# Substitutions in a nanobody against a Chitinophaga Hpt domain-containing protein

Target, an Hpt domain-containing protein from Chitinophaga: MEKASSTSFEFRHQALDVAYLQRLYQHEPSYAFDMFDGFLREIGARIAQLGNAIAENNREQVKYYAHQLRAFTAIVGLTRIQSASERLESCSMAGSPDTIQQLFREISTGVGLSMQPVQMELERLRAFLQSRDL

Starting nanobody, numbered sequentially: EVQLVESGGGLVQPGGSLRLSCAASGFNFSVARMSWVRQAPGKGLEWVATIRPFFDSTDYVDSVKGRFTISRDNAKKSLYLQMNSLRAEDTAVYYCAKTLNLGGEWSIDYRGQGTLVTVSS

In silico complex, binder last:
Amino acid sequence: MEKASSTSFEFRHQALDVAYLQRLYQHEPSYAFDMFDGFLREIGARIAQLGNAIAENNREQVKYYAHQLRAFTAIVGLTRIQSASERLESCSMAGSPDTIQQLFREISTGVGLSMQPVQMELERLRAFLQSRDL
Amino acid sequence: EVQLVESGGGLVQPGGSLRLSCAASGFNFSVARMSWVRQAPGKGLEWVATIRPFFDSTDYVDSVKGRFTISRDNAKKSLYLQMNSLRAEDTAVYYCAKTLNLGGEWSIDYRGQGTLVTVSS
């Protein structure tokens, strides 16, 4: 009786933008799993690349890596960090070093705090996918 | 309807090269996890290579690392496998597949009819 209507995956971790994730991945939990897994594998390198660009005062690279982070953070529902990445991209060429550093710290800290929430939803996706094995 | 059509197989001598192609239709190719799998005579399916969406990261079975390259062209909805330094043990029917990640294991969602690669002197 409790059948197909109760078998969709539901995002629930409060650190993530659940409403956004439900719209993005409602019928494709395997795709969501690939995106969450990819984020966890790739995000550290992307943060390091942005940090290096800032340390080198390479404003074109700051713009480039901030732009990439918009997509990477969106696919796991980190919409506040996505917004900070947009602001950094927008001011990368003309912003003060202090503003760029403040935005980088906001992004870097936010990503760090989000690693466990993202990992927890990944494990929920894994359990859901393995239980359905259909 | 999902269609995956492989081409480019043939007979080649050891040490030779082949390039396999796969034309995809009926699904959103750009967000799909795509793989090549193969079946040697009298054997089961063996996963060969995967390319993931967004990140375009790739993985290969150890026996083909450094010799095979998987790639995709999202505009042409095409998947490719460049096979260099071919060996007799690469003889198999090669299938283009849309695959799903099931939490560390893979499964085939759809696959094509396959294209035969024979490596023989």

All structures and binding effects described here are inferred by computation rather than measured.

## Isoleucine in place of Leu102, threonine in place of Ser107

How's binding affected by these two substitutions in the binder's CDR3 loop?

Prediction: Negatively, and by a lot.

In the parent, meaning the best design so far, Leu102 only grazes the target's Leu129, Gln130 and Asp133, while Ser107 has no lasting contact. Both substitutions are chemically mild, yet the mutant cannot be placed reliably on the target. These sparse contacts don't explain the loss, and the starting design remains the parent.

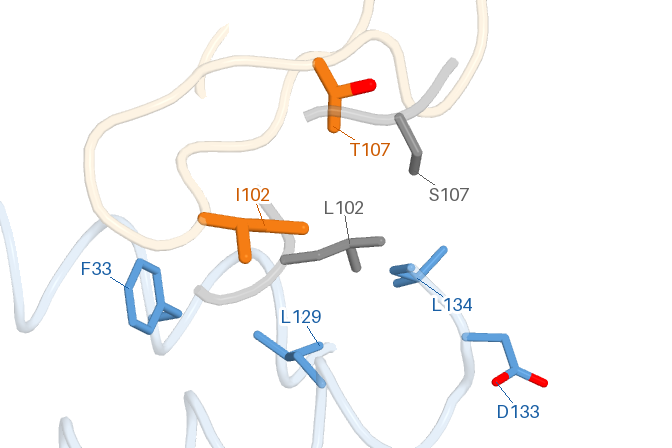
Binder positions 102 and 107, with the old side chains in gray, the new isoleucine and threonine in orange, and target Phe33, Leu129, Asp133 and Leu134 in blue. Only one of the repeated predictions is pictured each time, with dashes for its possible hydrogen bonds; a bond that most other predictions lack is treated as absent in the text.

## Isoleucine in place of Phe54, glutamine in place of Ser57

If we make these substitutions in CDR2, do we lose affinity?

Prediction: Yes, affinity falls.

The parent's Phe54 rests against target Met35 and Ile75, and its Ser57 brushes target Arg41. The mutant has no dependable binding mode. Isoleucine is hydrophobic too, but it branches close to the backbone and may fit this patch poorly. The glutamine could also be responsible, and neither is kept.

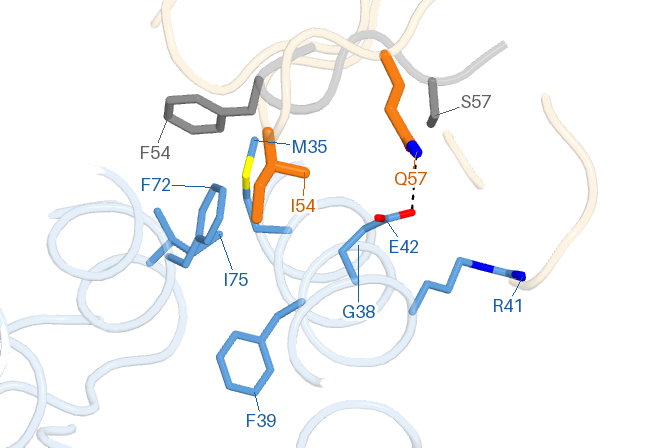
Isoleucine at binder position 54 and glutamine at 57, with target Met35, Arg41, Phe72 and Ile75.

## Asparagine in place of Phe54, alanine in place of Gly103

Is this a gain-of-affinity pair of substitutions?

Prediction: No, it sharply reduces affinity.

Asparagine offers a polar amide to the target's greasy Met35 and Ile75, probably a poor match. Alanine may restrict the binder's backbone where Gly103 hydrogen-bonds to target Arg126 and Gln130. The mutant's placement is too uncertain to check either idea, and the parent stays.

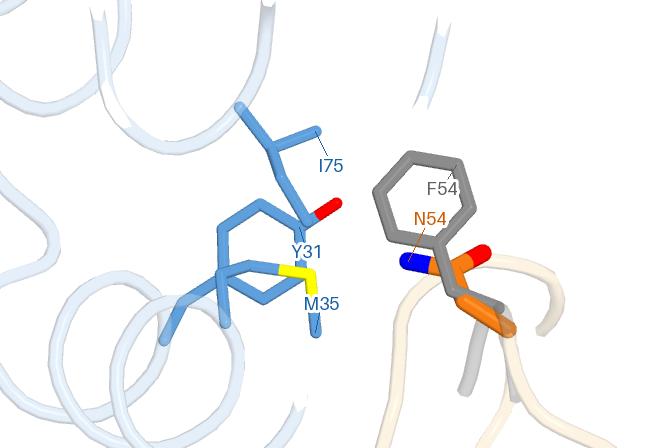
Asparagine at binder position 54, overlaid on the parent's pose, with target Tyr31, Met35 and Ile75.

## Tyrosine in place of Arg33, phenylalanine in place of Leu100

Does the mutant with these two aromatic rings lose affinity for the target?

Prediction: Yes, much of it is lost.

In the parent, Arg33 of CDR1 just reaches target Asp34, and Leu100 lies against target Ser30. No convincing complex emerges for the mutant, which is dropped. Removing a positive charge near an aspartate may hurt, as may the added bulk.

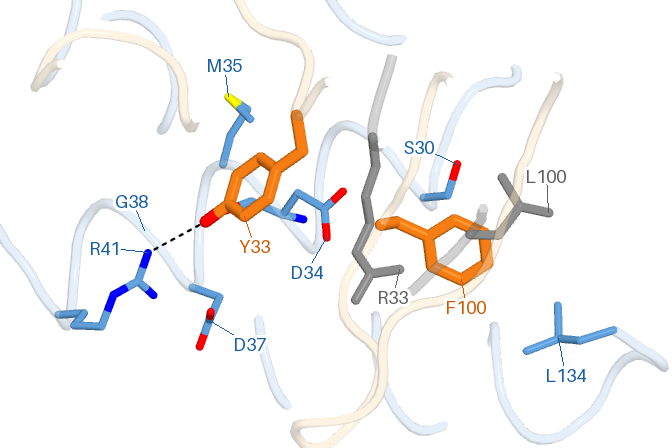
Tyrosine at binder position 33 and phenylalanine at 100, with target residues including Ser30, Asp34 and Asp37.

## Tyrosine in place of Arg33, glutamine in place of Leu100

Is this mutant a stronger or weaker binder than the parent?

Prediction: Much weaker.

Offering target Ser30 a flexible, polar neighbor also leaves the binder without a settled position, so the parent stands. The tyrosine shared with the previous mutant is a natural suspect, but both also remove Leu100, so the cause stays open.

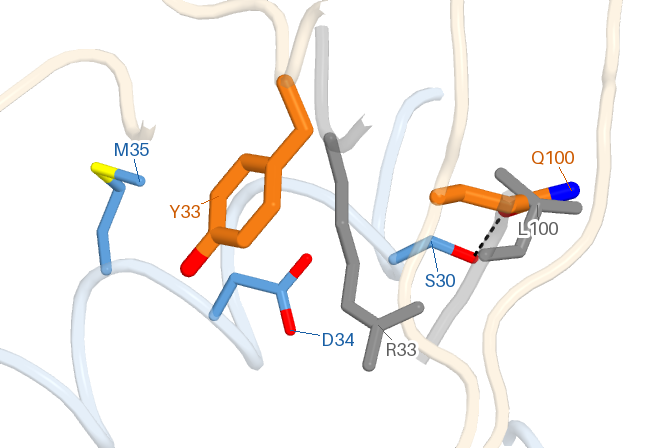
Tyrosine at binder position 33 and glutamine at 100, with target Ser30, Asp34 and Met35.

## Serine in place of Leu100, isoleucine in place of Leu102

How's binding affected by replacing both CDR3 leucines?

Prediction: Very negatively.

Serine lacks most of the hydrocarbon surface that Leu100 sets against target Ser30. That may matter more than reshaping Leu102, which only skims the target's C-terminal end, but there is no trustworthy model of the new contacts. Neither substitution is kept.

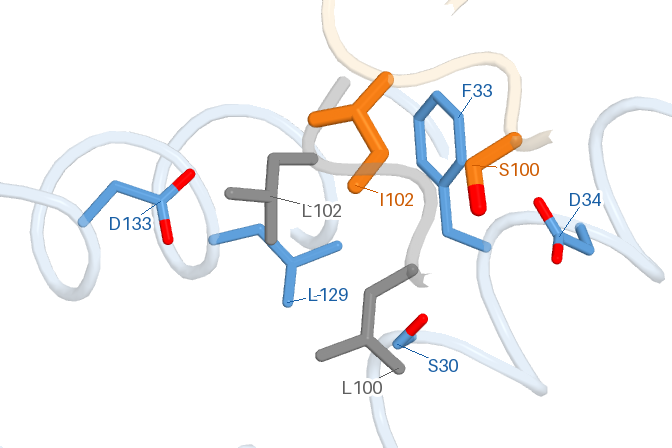
Serine at binder position 100 and isoleucine at 102, with target Ser30, Phe33, Asp34, Leu129 and Asp133.

## Valine in place of Thr99, isoleucine in place of Leu102

If we make these two size-preserving substitutions, do we lose affinity?

Prediction: No, we gain it.

The binder shifts on the target. Thr99 has no consistent contact, whereas Val99 forms a backbone hydrogen bond to target Tyr31. Ile102, like the leucine, makes only glancing contact, now with target Leu129, Arg132 and Asp133.

CDR1 engages more closely: binder Asn28 hydrogen-bonds to the backbone of target Leu24, Val31 meets target Tyr25, and Ala32 meets target Tyr31. In exchange, binder Asn101 lets go of target Phe33 and Asp34, and Gly103 loses its bond to target Arg126.

Because valine's new bond uses its backbone, trading a hydroxyl for a methyl may act through loop shape, although neither substitution is tested alone. This mutant becomes the parent.

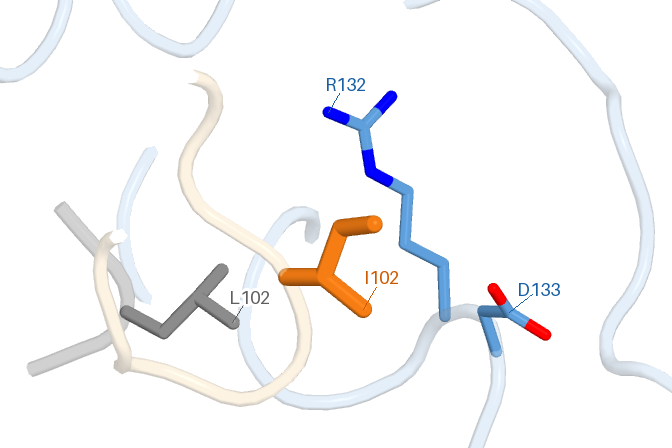
Isoleucine at binder position 102, with the old binder overlaid on the new pose beside target Arg132 and Asp133.

## Alanine in place of Pro53, leucine in place of Phe54

Are these neighboring changes a gain-of-affinity pair?

Prediction: Yes, affinity improves.

Ala53 preserves the proline's contact with target Met35. Leu54 keeps the phenylalanine's partners, target Met35 and Ile75, and also reaches Ala71 and Phe72. Leucine may nestle between these helices better than a flat ring, and removing proline may let the loop adjust. Both substitutions pass into the new parent.

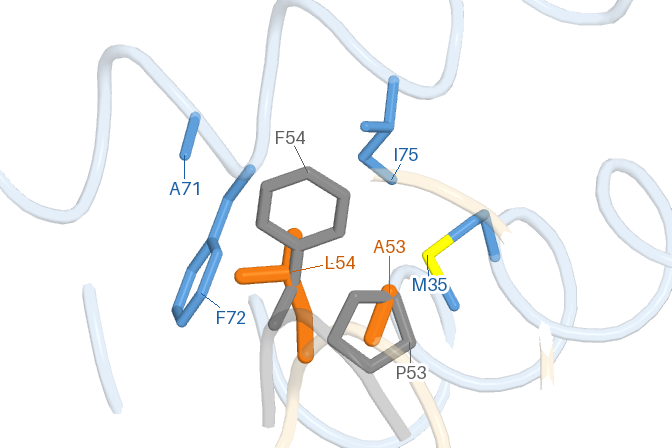
Alanine at binder position 53 and leucine at 54, with target Met35, Ala71, Phe72 and Ile75.

## Serine in place of Ala32, tyrosine in place of Asn101

Does the mutant with these hydroxyl-bearing side chains lose affinity for the target?

Prediction: Yes, affinity is lost.

Ser32 still leans on target Tyr31. Tyr101 retains the backbone hydrogen bonds to target Ser30 and Arg132 and the packing against Ser30 and Leu129, and adds contact with Phe33. However, binder Gly104 loses its backbone hydrogen bond with target Leu129. Making room for the ring may cost more than its packing returns, and the parent is retained.

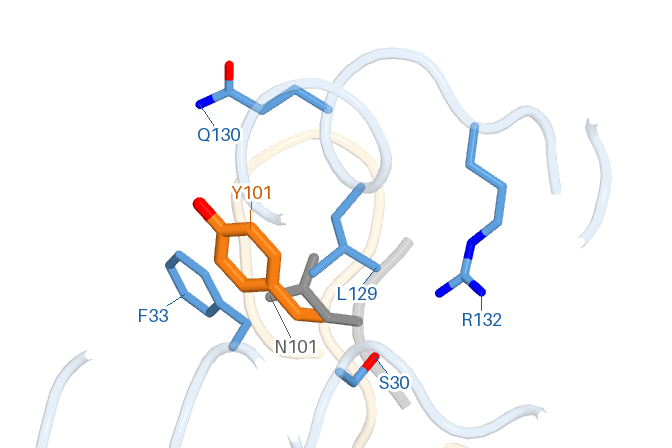
Tyrosine at binder position 101, with target Ser30, Phe33, Leu129, Gln130 and Arg132.

## Tyrosine in place of both Arg52 and Asn101

Is the double tyrosine mutant a stronger or weaker binder than the parent?

Prediction: Far weaker.

The parent's Arg52 forms salt bridges with target Asp34 and Asp37, despite lying near the positively charged Arg41. Neutral tyrosine cannot replace those bridges, which plausibly compounds any disturbance at binder position 101. The mutant finds no clear way to dock and is set aside.

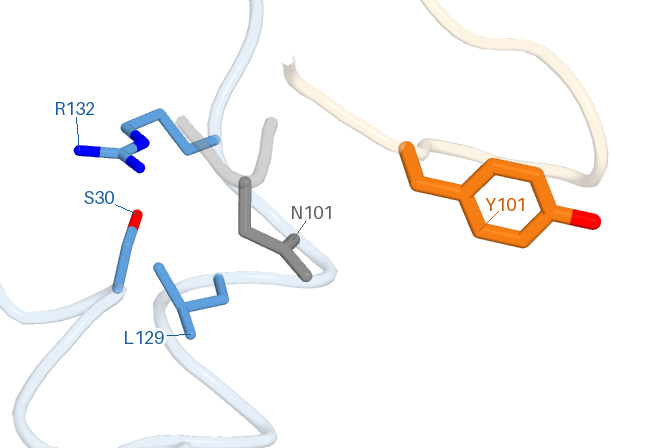
Tyrosine at binder position 101, overlaid on the parent's pose, with target Ser30, Leu129 and Arg132.

## Tyrosine in place of Arg52, phenylalanine in place of Leu54

How's binding affected by putting these rings into CDR2?

Prediction: Negatively, by a wide margin.

Binder Asn101 is intact this time, yet the complex is again uncertain. The charge facing target Asp34 and Asp37 is gone, as is the leucine that reaches target Ala71 and Phe72. Earlier parents accommodate Phe54, so the lost charge seems the likelier cause. The parent stays.

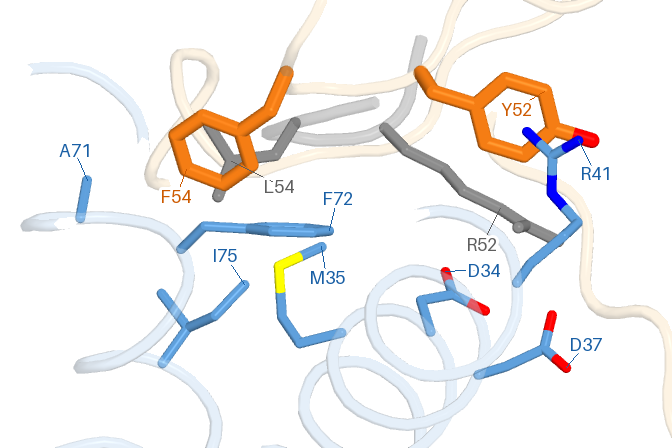
Tyrosine at binder position 52 and phenylalanine at 54, with target residues including Asp34, Met35, Asp37 and Phe72.

## Leucine in place of Phe55, threonine in place of Val99

If we make this substitution and reversion together, do we lose affinity?

Prediction: Yes, affinity falls steeply.

Binder Phe55 covers target Met35, Gly38, Phe39, Glu42, Phe72 and Ile75. A glycine leaves room on a helix surface, which a ring may fill better than leucine. Threonine also undoes part of an earlier gain, where the binder's backbone bonds to target Tyr31. The mutant has no reliable pose and is discarded.

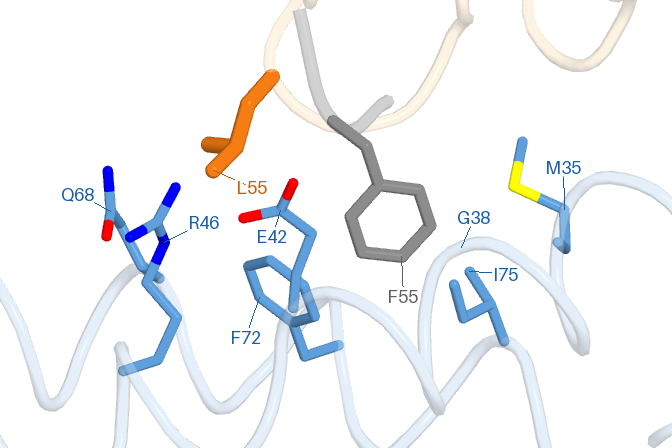
Leucine at binder position 55, with target residues including Met35, Gly38, Glu42, Phe72 and Ile75.

## Leucine in place of Phe55, tryptophan in place of Val99

Does pairing the same leucine with tryptophan bring a gain of affinity?

Prediction: No, it greatly reduces affinity.

The binder's position is again unresolved, and the parent is unchanged. Losing Phe55's broad contact could explain both this result and the previous one. Both mutants also replace Val99, however, and bulky tryptophan may distort the loop beside target Tyr31.

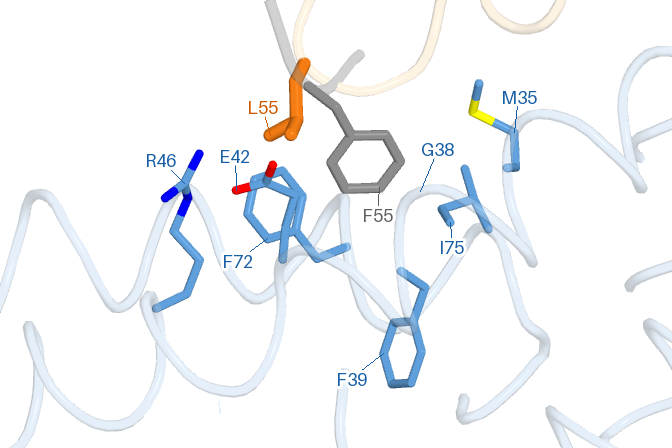
Leucine at binder position 55, overlaid on the parent's pose, with target residues including Met35, Gly38, Phe39 and Phe72.

## Aspartate in place of Ser30, lysine in place of Arg52

Does the mutant with these charged substitutions lose affinity for the target?

Prediction: No, it gains affinity.

Binder position 30 has no persistent contact before or after. Lys52 keeps the packing and salt bridge with target Asp34, gives up the bridge to Asp37, and avoids arginine's close approach to target Arg41. Relief of that repulsion may explain the gain, though the aspartate could help indirectly. Both join the parent.

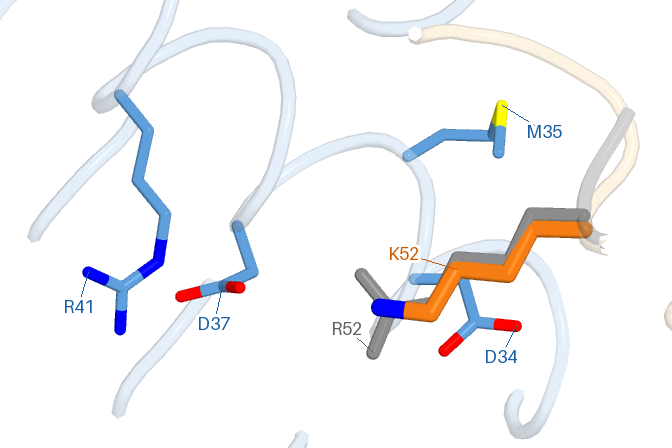
Lysine at binder position 52, with target Asp34, Met35, Asp37 and Arg41.

## Leucine in place of Arg33, lysine in place of Leu54

With a positive charge moved this way, is the mutant a stronger or weaker binder than the parent?

Prediction: Weaker, by a long way.

By now, binder Arg33 lies against target Tyr31 and forms a salt bridge with Asp34, while binder Leu54 sits against target Met35, Ala71 and Phe72. The mutant thus removes a paired charge and presents another to a hydrophobic patch. Either could explain its lack of a credible pose, and neither is kept.

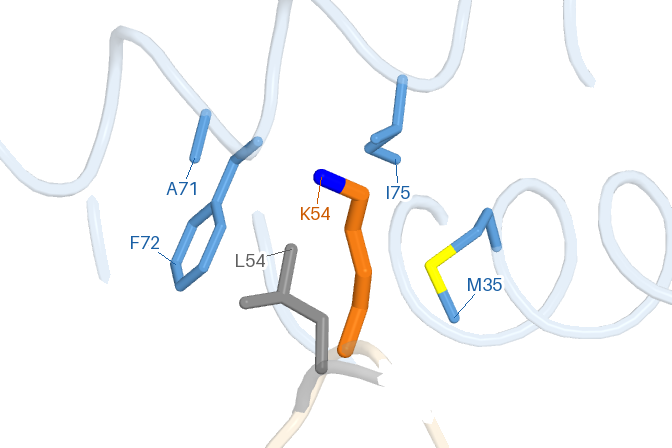
Lysine at binder position 54, overlaid on the parent's pose, with target Met35, Ala71, Phe72 and Ile75.

## Serine in place of Arg33, tyrosine in place of Leu54

How's binding affected by shrinking the first side chain and enlarging the second?

Prediction: Very negatively.

Serine cannot form arginine's salt bridge with target Asp34 and offers little surface to target Tyr31. Tyrosine may be too large or polar for leucine's niche. The new contacts cannot be assigned with confidence, and the parent carries on.

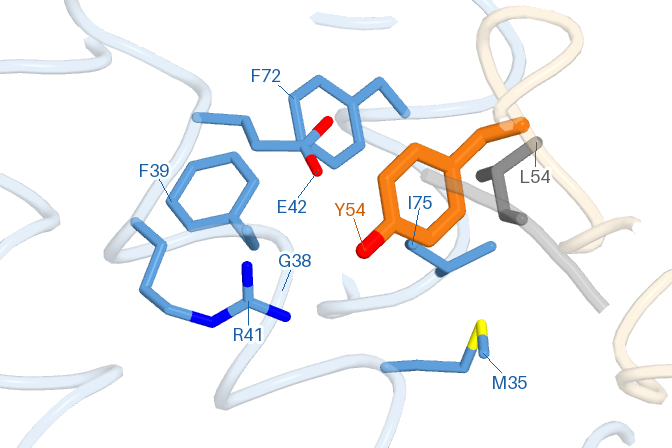
Tyrosine at binder position 54, with target residues including Met35, Phe39, Phe72 and Ile75.

## Phenylalanine in place of Leu54, glycine in place of Phe55

If we move the ring back one position like this, do we lose affinity?

Prediction: Yes, affinity drops sharply.

Glycine leaves no side chain to cover the surface around target Gly38, Phe39 and Phe72, and it may loosen the loop. A ring next door apparently cannot compensate. No well-defined complex results, and the parent is kept.

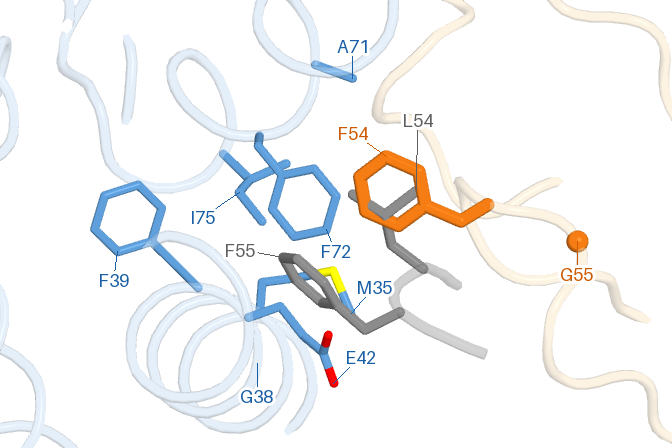
Phenylalanine at binder position 54 and glycine at 55, with target residues including Met35, Gly38, Phe39 and Phe72.

## Isoleucine in place of both Lys98 and Val99

Are two isoleucines at the base of CDR3 a gain-of-affinity pair?

Prediction: No, they reduce affinity severely.

The parent's Lys98 lies against target Tyr31 and hydrogen-bonds to it, and Val99 bonds to it through the backbone. Neither isoleucine holds a stable contact, and the binder shifts. Its Asn28 releases target Leu24, and its Val31 leaves target Tyr25 and Tyr31 for Ile75.

Binder Arg33 gains a salt bridge with target Glu28, and Lys52 meets target Tyr31, but these apparently fall short. The CDR3 hold on that tyrosine may orient the whole interface. The parent stays.

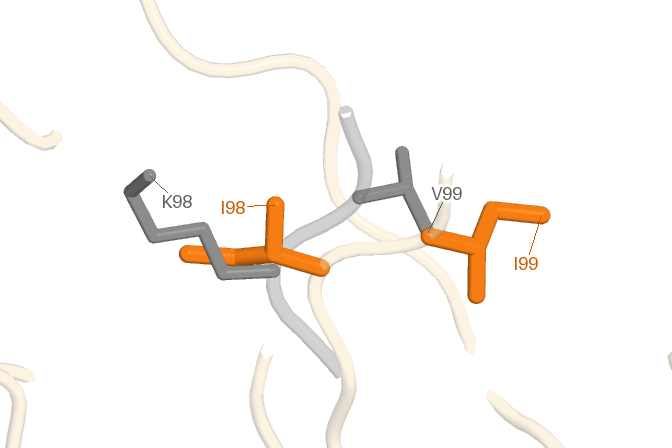
Isoleucines at binder positions 98 and 99, with the old binder overlaid on the new pose and no target residue near enough to draw.

## The final design and what the target favors

The best design carries aspartate in place of Ser30, lysine in place of Arg52, alanine in place of Pro53, leucine in place of Phe54, valine in place of Thr99 and isoleucine in place of Leu102. It is predicted to bind far better than the start, with a confidently modelled interface.

Final nanobody: EVQLVESGGGLVQPGGSLRLSCAASGFNFDVARMSWVRQAPGKGLEWVATIKALFDSTDYVDSVKGRFTISRDNAKKSLYLQMNSLRAEDTAVYYCAKVLNIGGEWSIDYRGQGTLVTVSS

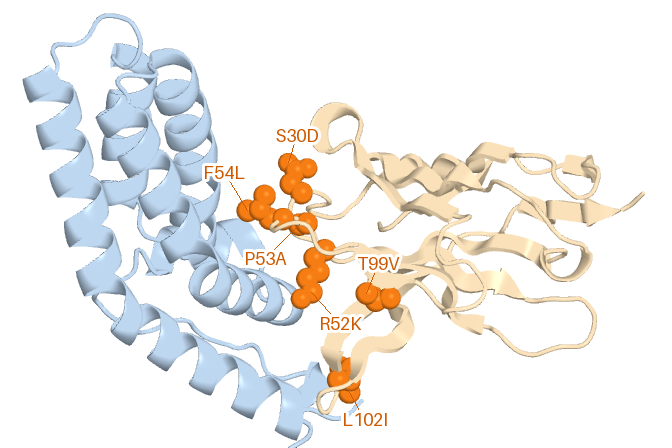
The final complex, with the target in pale blue, the binder in pale orange and the substituted side chains as orange spheres.

The substitutions all come in pairs, so preferences at single positions are inferences. For the target's hydrophobic patch around Met35 and Phe72, the predictions favor a small residue at binder position 53, leucine at 54 and phenylalanine at 55. For target Asp34, they favor positive charges at binder positions 33 and 52, with lysine at 52 staying clear of target Arg41.

Target Tyr31 is a hub for the binder's Val31, Ala32, Arg33, Lys98, Val99 and Trp106, with lysine at 98 and compact valine at 99 the favored pairing. Along the target's C-terminal stretch, the binder's Asn101, Gly103 and Gly104 supply backbone hydrogen bonds while Ile102 adds packing.

The predictions disfavor neutralizing binder positions 33, 52 or 98, putting polar or charged groups at 54, removing the ring at 55, replacing Leu100, and adding bulk at 99 or 101.